User: The target is a stress responsive A/B barrel domain from an unclassified Ruminococcus: MVRHVIIWDLKDELTAEQKREAAAKIKSGLEALKGVVEGLKEISVVTKILDTSNGSLMLDSVFEDEKALAYYADHPEHVKVKNYVATVVKSRKCVDYKI

The starting binder is a nanobody: QVQLVESGGGVVQAGGSLRLSCAASGSISDFIMMAWYRQAPGNVRRLVAAIFSSNGSTNYEDSVRGRFTISRDNAENTVSLQMNSLKPEDTAIYYCNVLARDTSRLVDAWSWGQGTQVTVSS

Structure prediction before any mutation:
Amino acid sequence: MVRHVIIWDLKDELTAEQKREAAAKIKSGLEALKGVVEGLKEISVVTKILDTSNGSLMLDSVFEDEKALAYYADHPEHVKVKNYVATVVKSRKCVDYKI
Amino acid sequence: QVQLVESGGGVVQAGGSLRLSCAASGSISDFIMMAWYRQAPGNVRRLVAAIFSSNGSTNYEDSVRGRFTISRDNAENTVSLQMNSLKPEDTAIYYCNVLARDTSRLVDAWSWGQGTQVTVSS
Repeated sequence: MVRHVIIWDLKDELTAEQKREAAAKIKSGLEALKGVVEGLKEISVVTKILDTSNGSLMLDSVFEDEKALAYYADHPEHVKVKNYVATVVKSRKCVDYKI
Repeated sequence: QVQLVESGGGVVQAGGSLRLSCAASGSISDFIMMAWYRQAPGNVRRLVAAIFSSNGSTNYEDSVRGRFTISRDNAENTVSLQMNSLKPEDTAIYYCNVLARDTSRLVDAWSWGQGTQVTVSS
């Protein structure tokens, strides 16, 4: 299995309320992909983070294998969420590894 | 820094064609996704077409499928949008968007162009 972890930074110009709304939309959009995207085993978006954090929110997901992760990357339902992400996020860091 | 330069916008009659181009430069090691968005007056910015670097797959908004073609030139770090059979409802500001690995900041970053106006007259 493969674990796929992303930490995003939201755009600086968003207000605190806009950041909460953006995080909630990303969370709901990505978590809804469970049972839709073949080979996606687990998916969770952490949006309620402690003040010691320097990232904005985190995706933690598990895929059957690297092929399933590649299939997810451009899956039409995932792309709809990525289109929204592009409007609210400035950058990301990604860690993928075998488990 | 990643810089995007858009070109190819303009005024065209309904049924006509335009080709948009976007050249990317800067501290880039890999493109992950390249896309065109558009924004009509009073509306939010919406995806028109995207192309993914991993396998070259494409995604299109339903209203442009079969009329628009997104393509990428890896050698020149450019993405293009061929727009055929243009309609008045295609009138918008078109924005280039790139998700790329930014080697200067050691992150993946979204970059946007300044926008290019496309006006389709009837």

How does it sit?

Reply: Structures and effects on binding here are all computed, not measured. Numbering is sequential along each chain.

The binder's CDR3 follows a target strand, with L106, D108 and W110 hydrogen bonding to target K93, R92 and K90 respectively. CDR2 meets the target's helical D74 and V79, while framework Y37, L47 and W112 reach target N83 and A86.

Every substitution is in the binder. Each step is compared with the reference, the best design so far, initially this one.

User: Give a verdict on L99R+A109H: tighter, looser, or the same?

Reply: Much looser, by prediction. In CDR3, L99 grazes target R92, and A109 target K90 and S91. The variant has no dependable pose. Arginine near R92 might be repelled, but neither substitution is isolated.

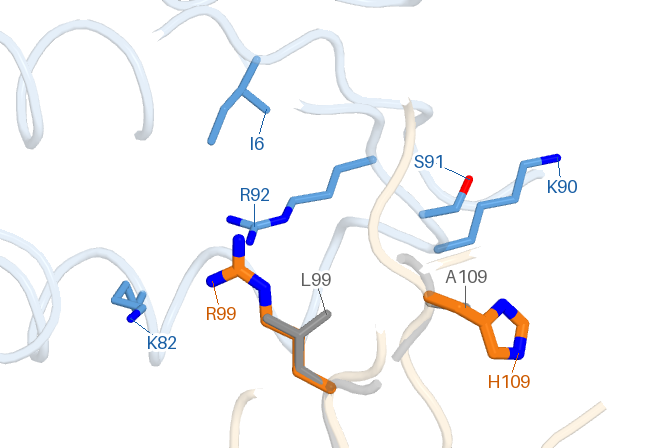
L99R+A109H overlaid on the reference pose near target K90, S91 and R92, with old side chains gray, new ones orange and target residues blue. Here and below, any dashes link polar atoms that lie close in one sampled model; a bond that most other predictions lack is treated as absent in the text.

User: Rate L99W as a modification.

Reply: Very harmful, most likely, with no reliable placement predicted. Leucine's faint contact with target R92 hardly explains that, so it may support the shape of CDR3.

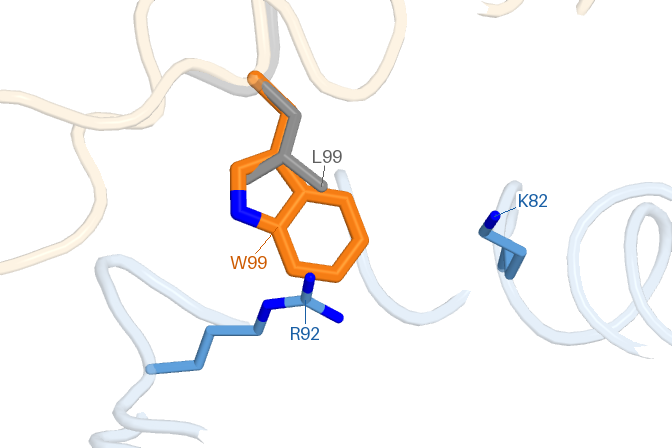
L99W overlaid on the reference pose, with target K82 and R92.

User: Does I32R+L99P hurt binding?

Reply: Yes, severely in the prediction. CDR1's I32, like L99, only brushes target R92, and the variant's pose is uncertain. Either added charge or proline's backbone constraint could be responsible.

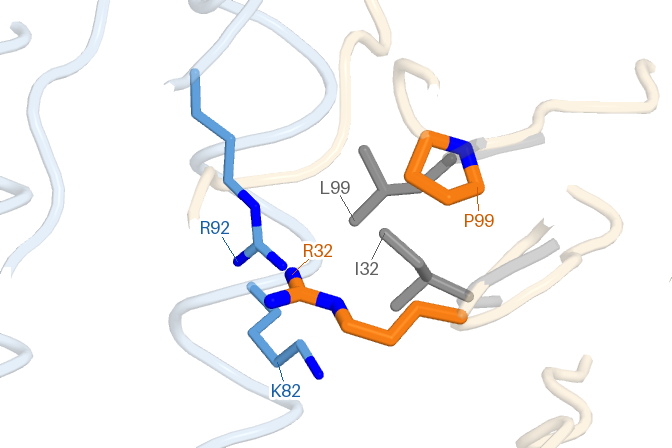
I32R+L99P overlaid on the reference pose, with target K82 and R92.

User: Rate V107Q: helps, hurts, or neutral?

Reply: It is predicted to hurt. CDR3's V107 rests against target S91 and K93, whereas glutamine yields no trustworthy pose. Valine's branched side chain favors extended backbones, which may suit pairing with this strand.

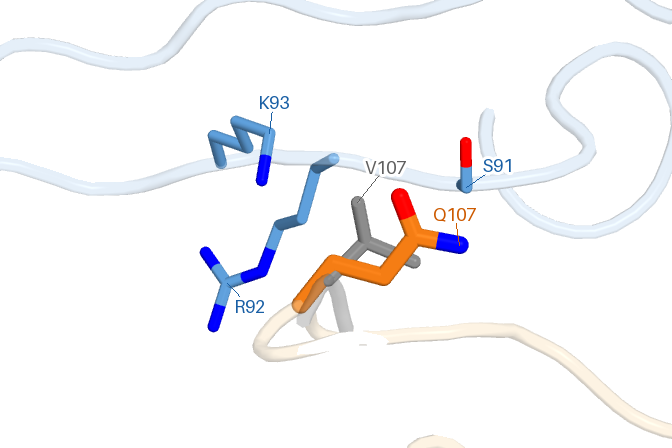
V107Q beside target S91, R92 and K93.

User: If the reference acquires N55H, which way does binding move?

Reply: Probably nowhere; the prediction stays flat. CDR2's N55 hydrogen bonds to target D74, which histidine scarcely reaches, so that bond seems dispensable. The reference stays.

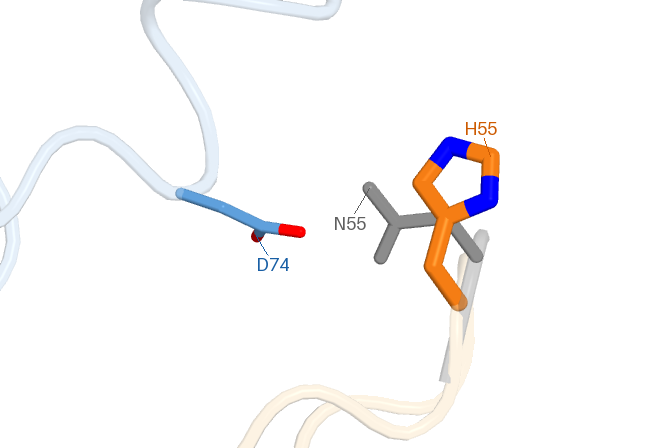
N55H beside target D74.

User: Does F52D+V107A compromise recognition?

Reply: Yes, predicted recognition suffers badly, leaving no clear pose. CDR2's F52 lies against target D74 and V79. Aspartate could repel D74, while alanine offers target S91 and K93 less surface than valine. Their effects cannot be separated.

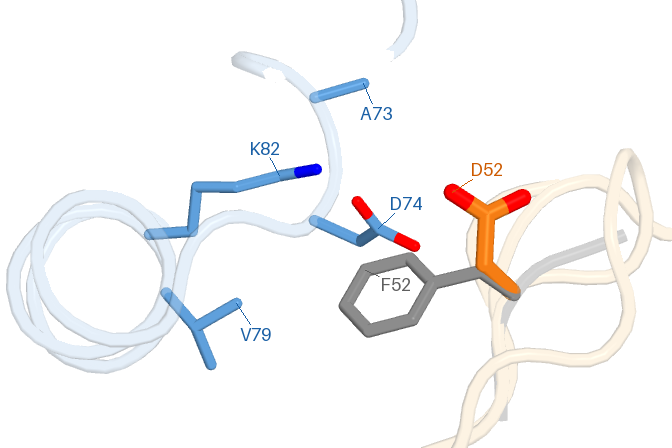
F52D overlaid on the reference pose, with target A73, D74, V79 and K82.

User: Is W110H tighter, looser, or the same?

Reply: Far looser, as modelled. W110 nestles among target W8, V85, A86 and V89 through R92. Histidine gives no settled pose, perhaps being too small and polar for this partly hydrophobic patch.

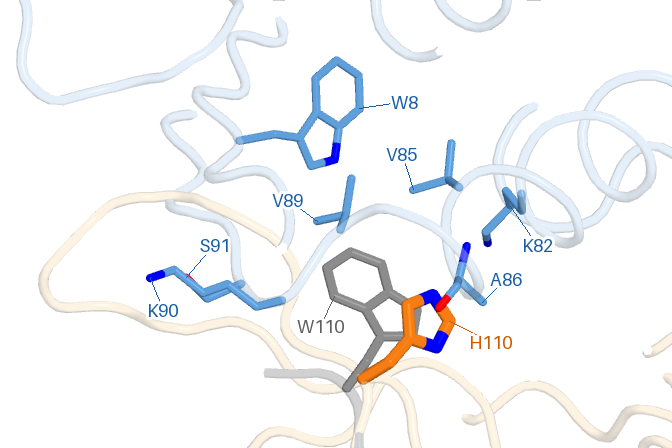
W110H overlaid on the reference pose, with target W8, V85, A86, V89 and K90.

User: How would you rate L106P?

Reply: Strongly harmful in the prediction, with the pose left unresolved. L106 hydrogen bonds through its backbone to target K93. Proline lacks an amide hydrogen and restricts the backbone, so it may distort CDR3.

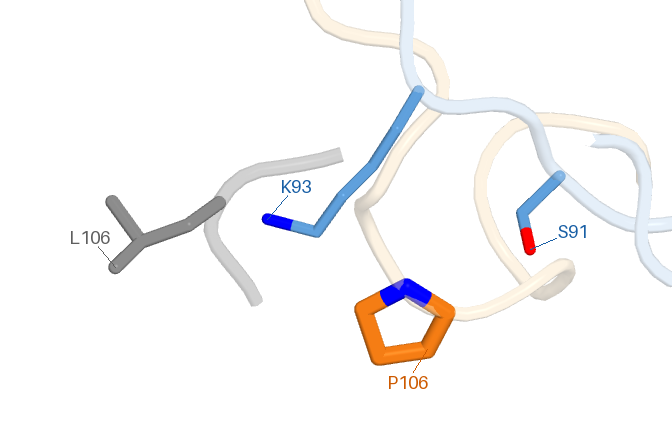
L106P overlaid on the reference pose, with target S91 and K93.

User: Does F52Y+D108Y hurt binding?

Reply: Yes, the expected loss is large, and no convincing pose emerges. D108 holds target R92 through packing, a backbone hydrogen bond and a salt bridge. Tyrosine cannot supply that charge, though the hydroxyl added at 52, near target D74 and V79, may also matter.

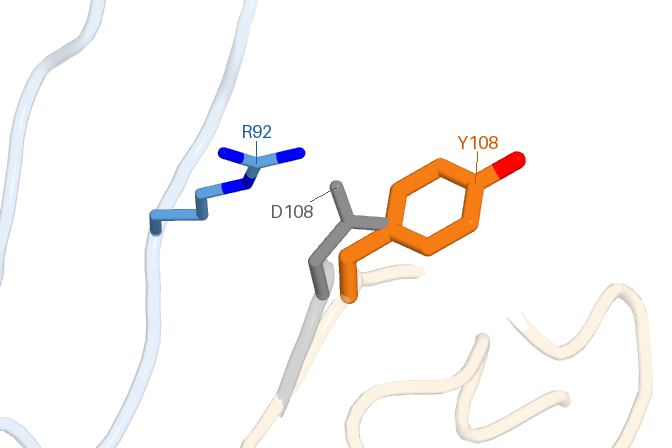
D108Y overlaid on the reference pose, with target R92.

User: V107A+D108Y: helps, hurts, or neutral?

Reply: It hurts greatly, by prediction, again without a reliable pose. It trims the side chain against target S91 and K93 and removes the charge facing target R92. Both plausibly matter, but neither substitution appears alone.

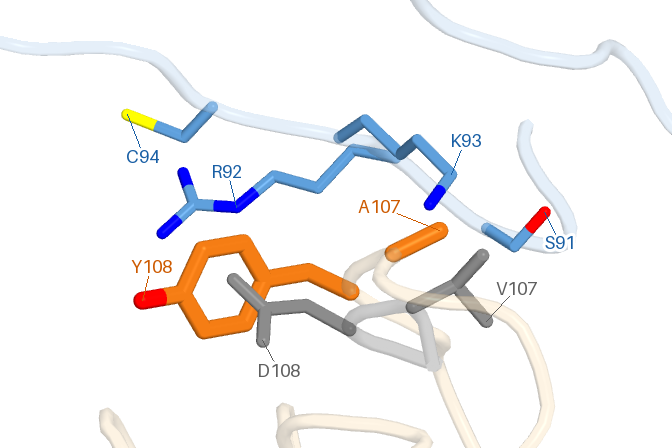
V107A+D108Y overlaid on the reference pose, with target S91, R92 and K93.

User: Which way would I32W move binding?

Reply: Downward, most likely, with an uncertain predicted pose. Isoleucine's marginal contact with target R92 explains little; tryptophan might crowd the neighboring loops.

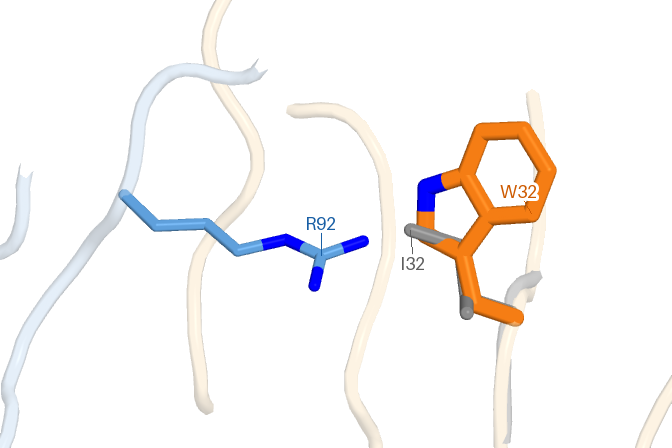
I32W overlaid on the reference pose, with target R92.

User: Does W110Y compromise recognition?

Reply: No, predicted recognition improves, making this the new reference. Tyrosine keeps the backbone bond to target K90 and packs against target A86, V89, K90 and S91. Packing with target W8, V85 and R92 drops away, as does binder L106's bond to target K93. These losses do not explain the gain, though tyrosine preserves a broad aromatic face.

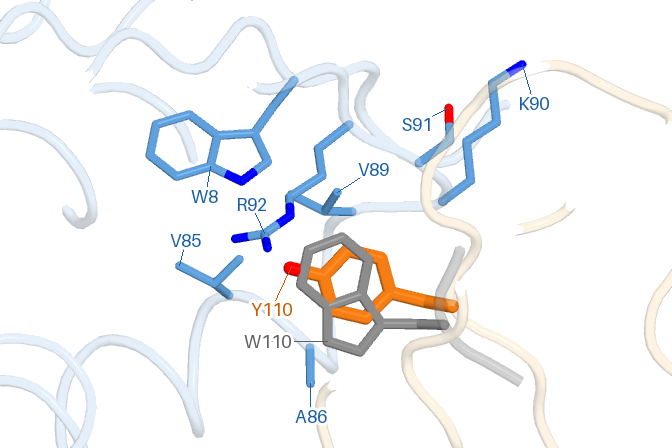
W110Y among target W8, V85, A86, V89, K90, S91 and R92.

User: What is the verdict on A109Q?

Reply: About the same predicted binding, so it is not kept. Glutamine, like alanine, only skims target K90 and S91. Binder Y110 gains a hydrogen bond to target W8 and packing with target V85 and R92, without evident benefit.

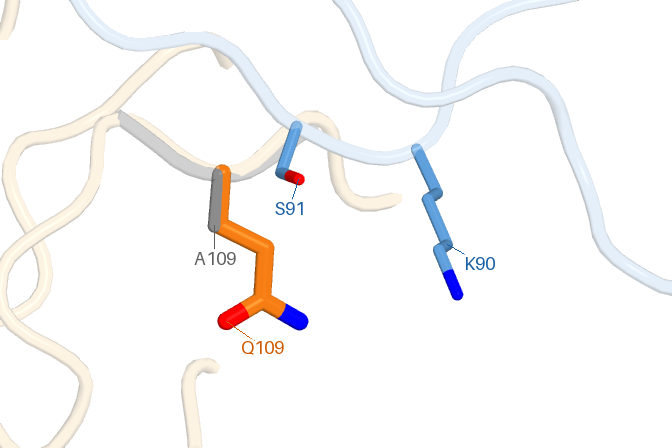
A109Q beside target K90 and S91.

User: Rate F52V+Y110R.

Reply: Very harmful, most likely; the predicted pose becomes unreliable. Aromatic rings disappear from against target V79 and from the patch around target A86 and V89. Charged arginine seems ill suited to that patch, but the valine may contribute.

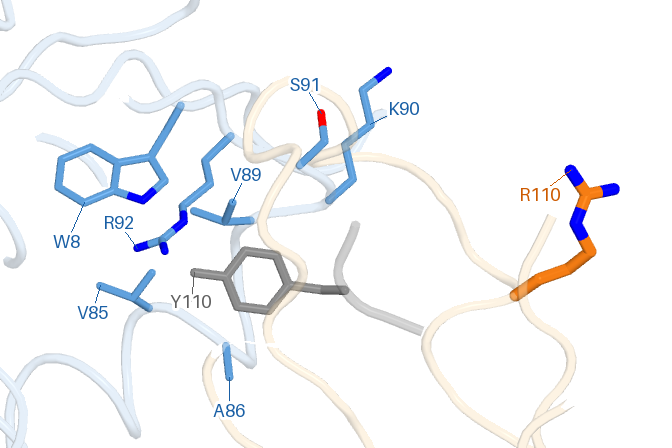
Y110R overlaid on the reference pose, with target W8, V85, A86 and V89.

User: Does D30K hurt binding?

Reply: No, it is predicted to help, and joins the reference. Neither residue at this CDR1 position steadily touches the target. Binder Y110 regains its bond to target W8 and packing with target V85 and R92, but it does so with the neutral A109Q too. The charge reversal may act indirectly.

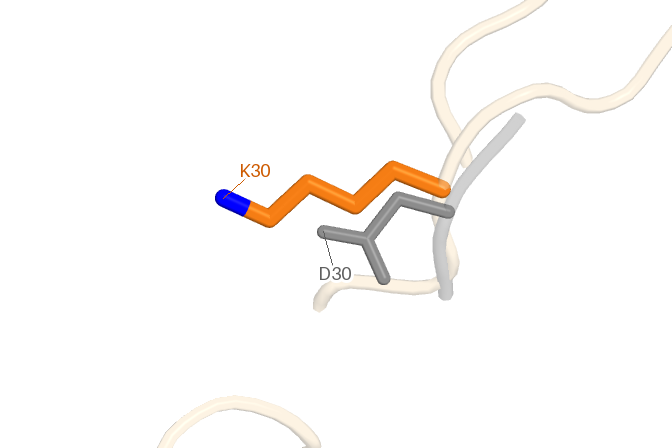
D30K, with no target residue close enough to draw.

User: Y110L: helps, hurts, or neutral?

Reply: It hurts predicted binding badly. Leucine retains the backbone bond to target K90 and packing with target A86 and V89, but loses the bond to target W8 and the remaining packing. Hydrophobicity alone seems insufficient; a broad ring apparently fits better.

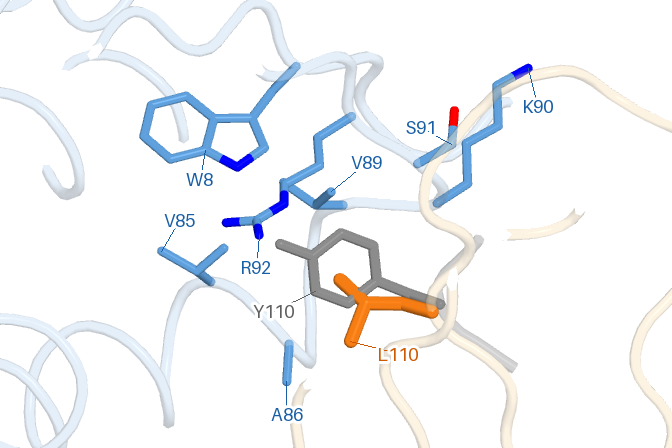
Y110L among target W8, V85, A86, V89, K90, S91 and R92.

User: Where would L99H take binding?

Reply: Sharply downward, in the prediction. Histidine presses on target R92 more than leucine does, yet binder Y110 loses its bond to target W8 and packing with target V85. As with tryptophan, the replacement may unsettle CDR3.

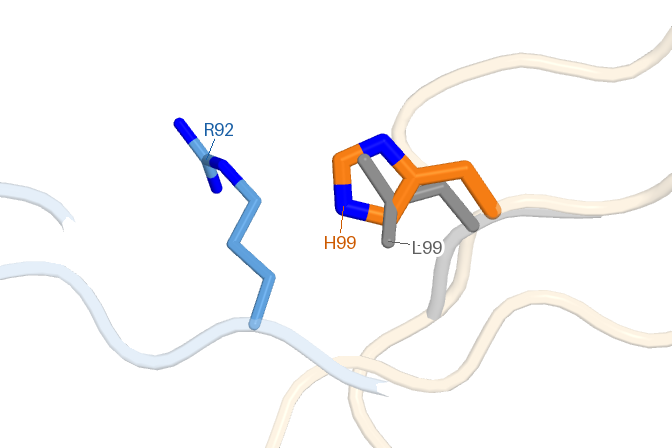
L99H beside target R92.

User: Does F52N+N55S compromise recognition?

Reply: No, modelled recognition improves, and both enter the reference. N52 gives up phenylalanine's contact with target V79 but hydrogen bonds to target D74 while still packing against it. S55 keeps a bond to D74, and binder S57 switches from bonding to packing there. Small neutral donors plausibly suit this carboxylate, though neither substitution earns the credit alone.

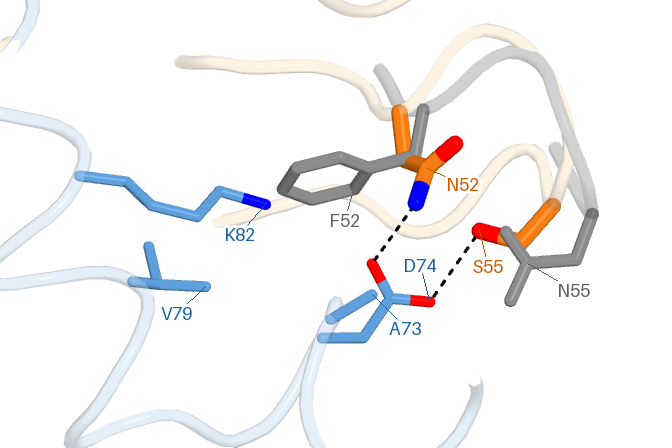
F52N+N55S near target A73, D74, V79 and K82.

User: Is A50G+S57A tighter, looser, or the same?

Reply: Tighter, by prediction, and both are kept. In CDR2, position 50 has no steady target contact either way, and A57 rests on target D74 as serine does. Binder M33 now packs on target K82 and binder N59 hydrogen bonds to target N83, while Y110 sheds its bond to target W8 and packing with target V85 and R92. Smaller side chains may let the binder settle against the helix, but their shares are unknown.

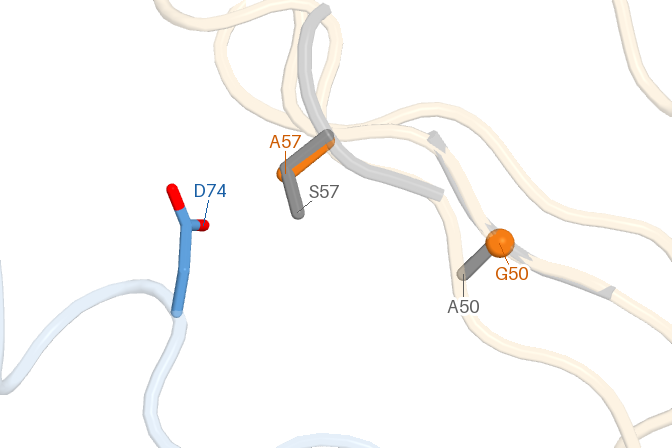
A50G+S57A, with target D74.

User: Which design is best overall?

Reply: The one carrying D30K+A50G+F52N+N55S+S57A+W110Y, with a confident interface and far better predicted binding than the start: QVQLVESGGGVVQAGGSLRLSCAASGSISKFIMMAWYRQAPGNVRRLVAGINSSSGATNYEDSVRGRFTISRDNAENTVSLQMNSLKPEDTAIYYCNVLARDTSRLVDAYSWGQGTQVTVSS

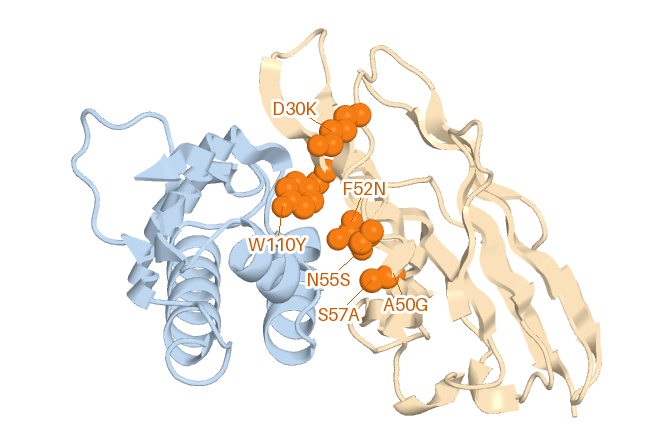
The whole final complex, with the target pale blue, the binder pale orange and side chains that differ from the start as orange spheres.

User: What does this target want from a binder?

Reply: Along the target's K90 to K93 strand, the predictions favor backbone pairing with CDR3, valine at binder 107 and, less certainly, aspartate at 108 facing target R92. Binder 110 needs a broad aromatic ring against target A86 and V89, with tyrosine preferred over tryptophan.

On the helical side, they favor small neutral hydrogen bond donors at binder 52 and 55 around target D74, together with the G50 and A57 pair. Binder M33, Y37, L47 and N59 complete the surface over target V79, K82, N83 and T87, and lysine at binder 30 helps without steady contact.

They disfavor replacing binder L99, tryptophan at 32, proline at 106, glutamine at 107, and histidine or leucine at 110. Extra contacts alone are a poor guide to predicted binding.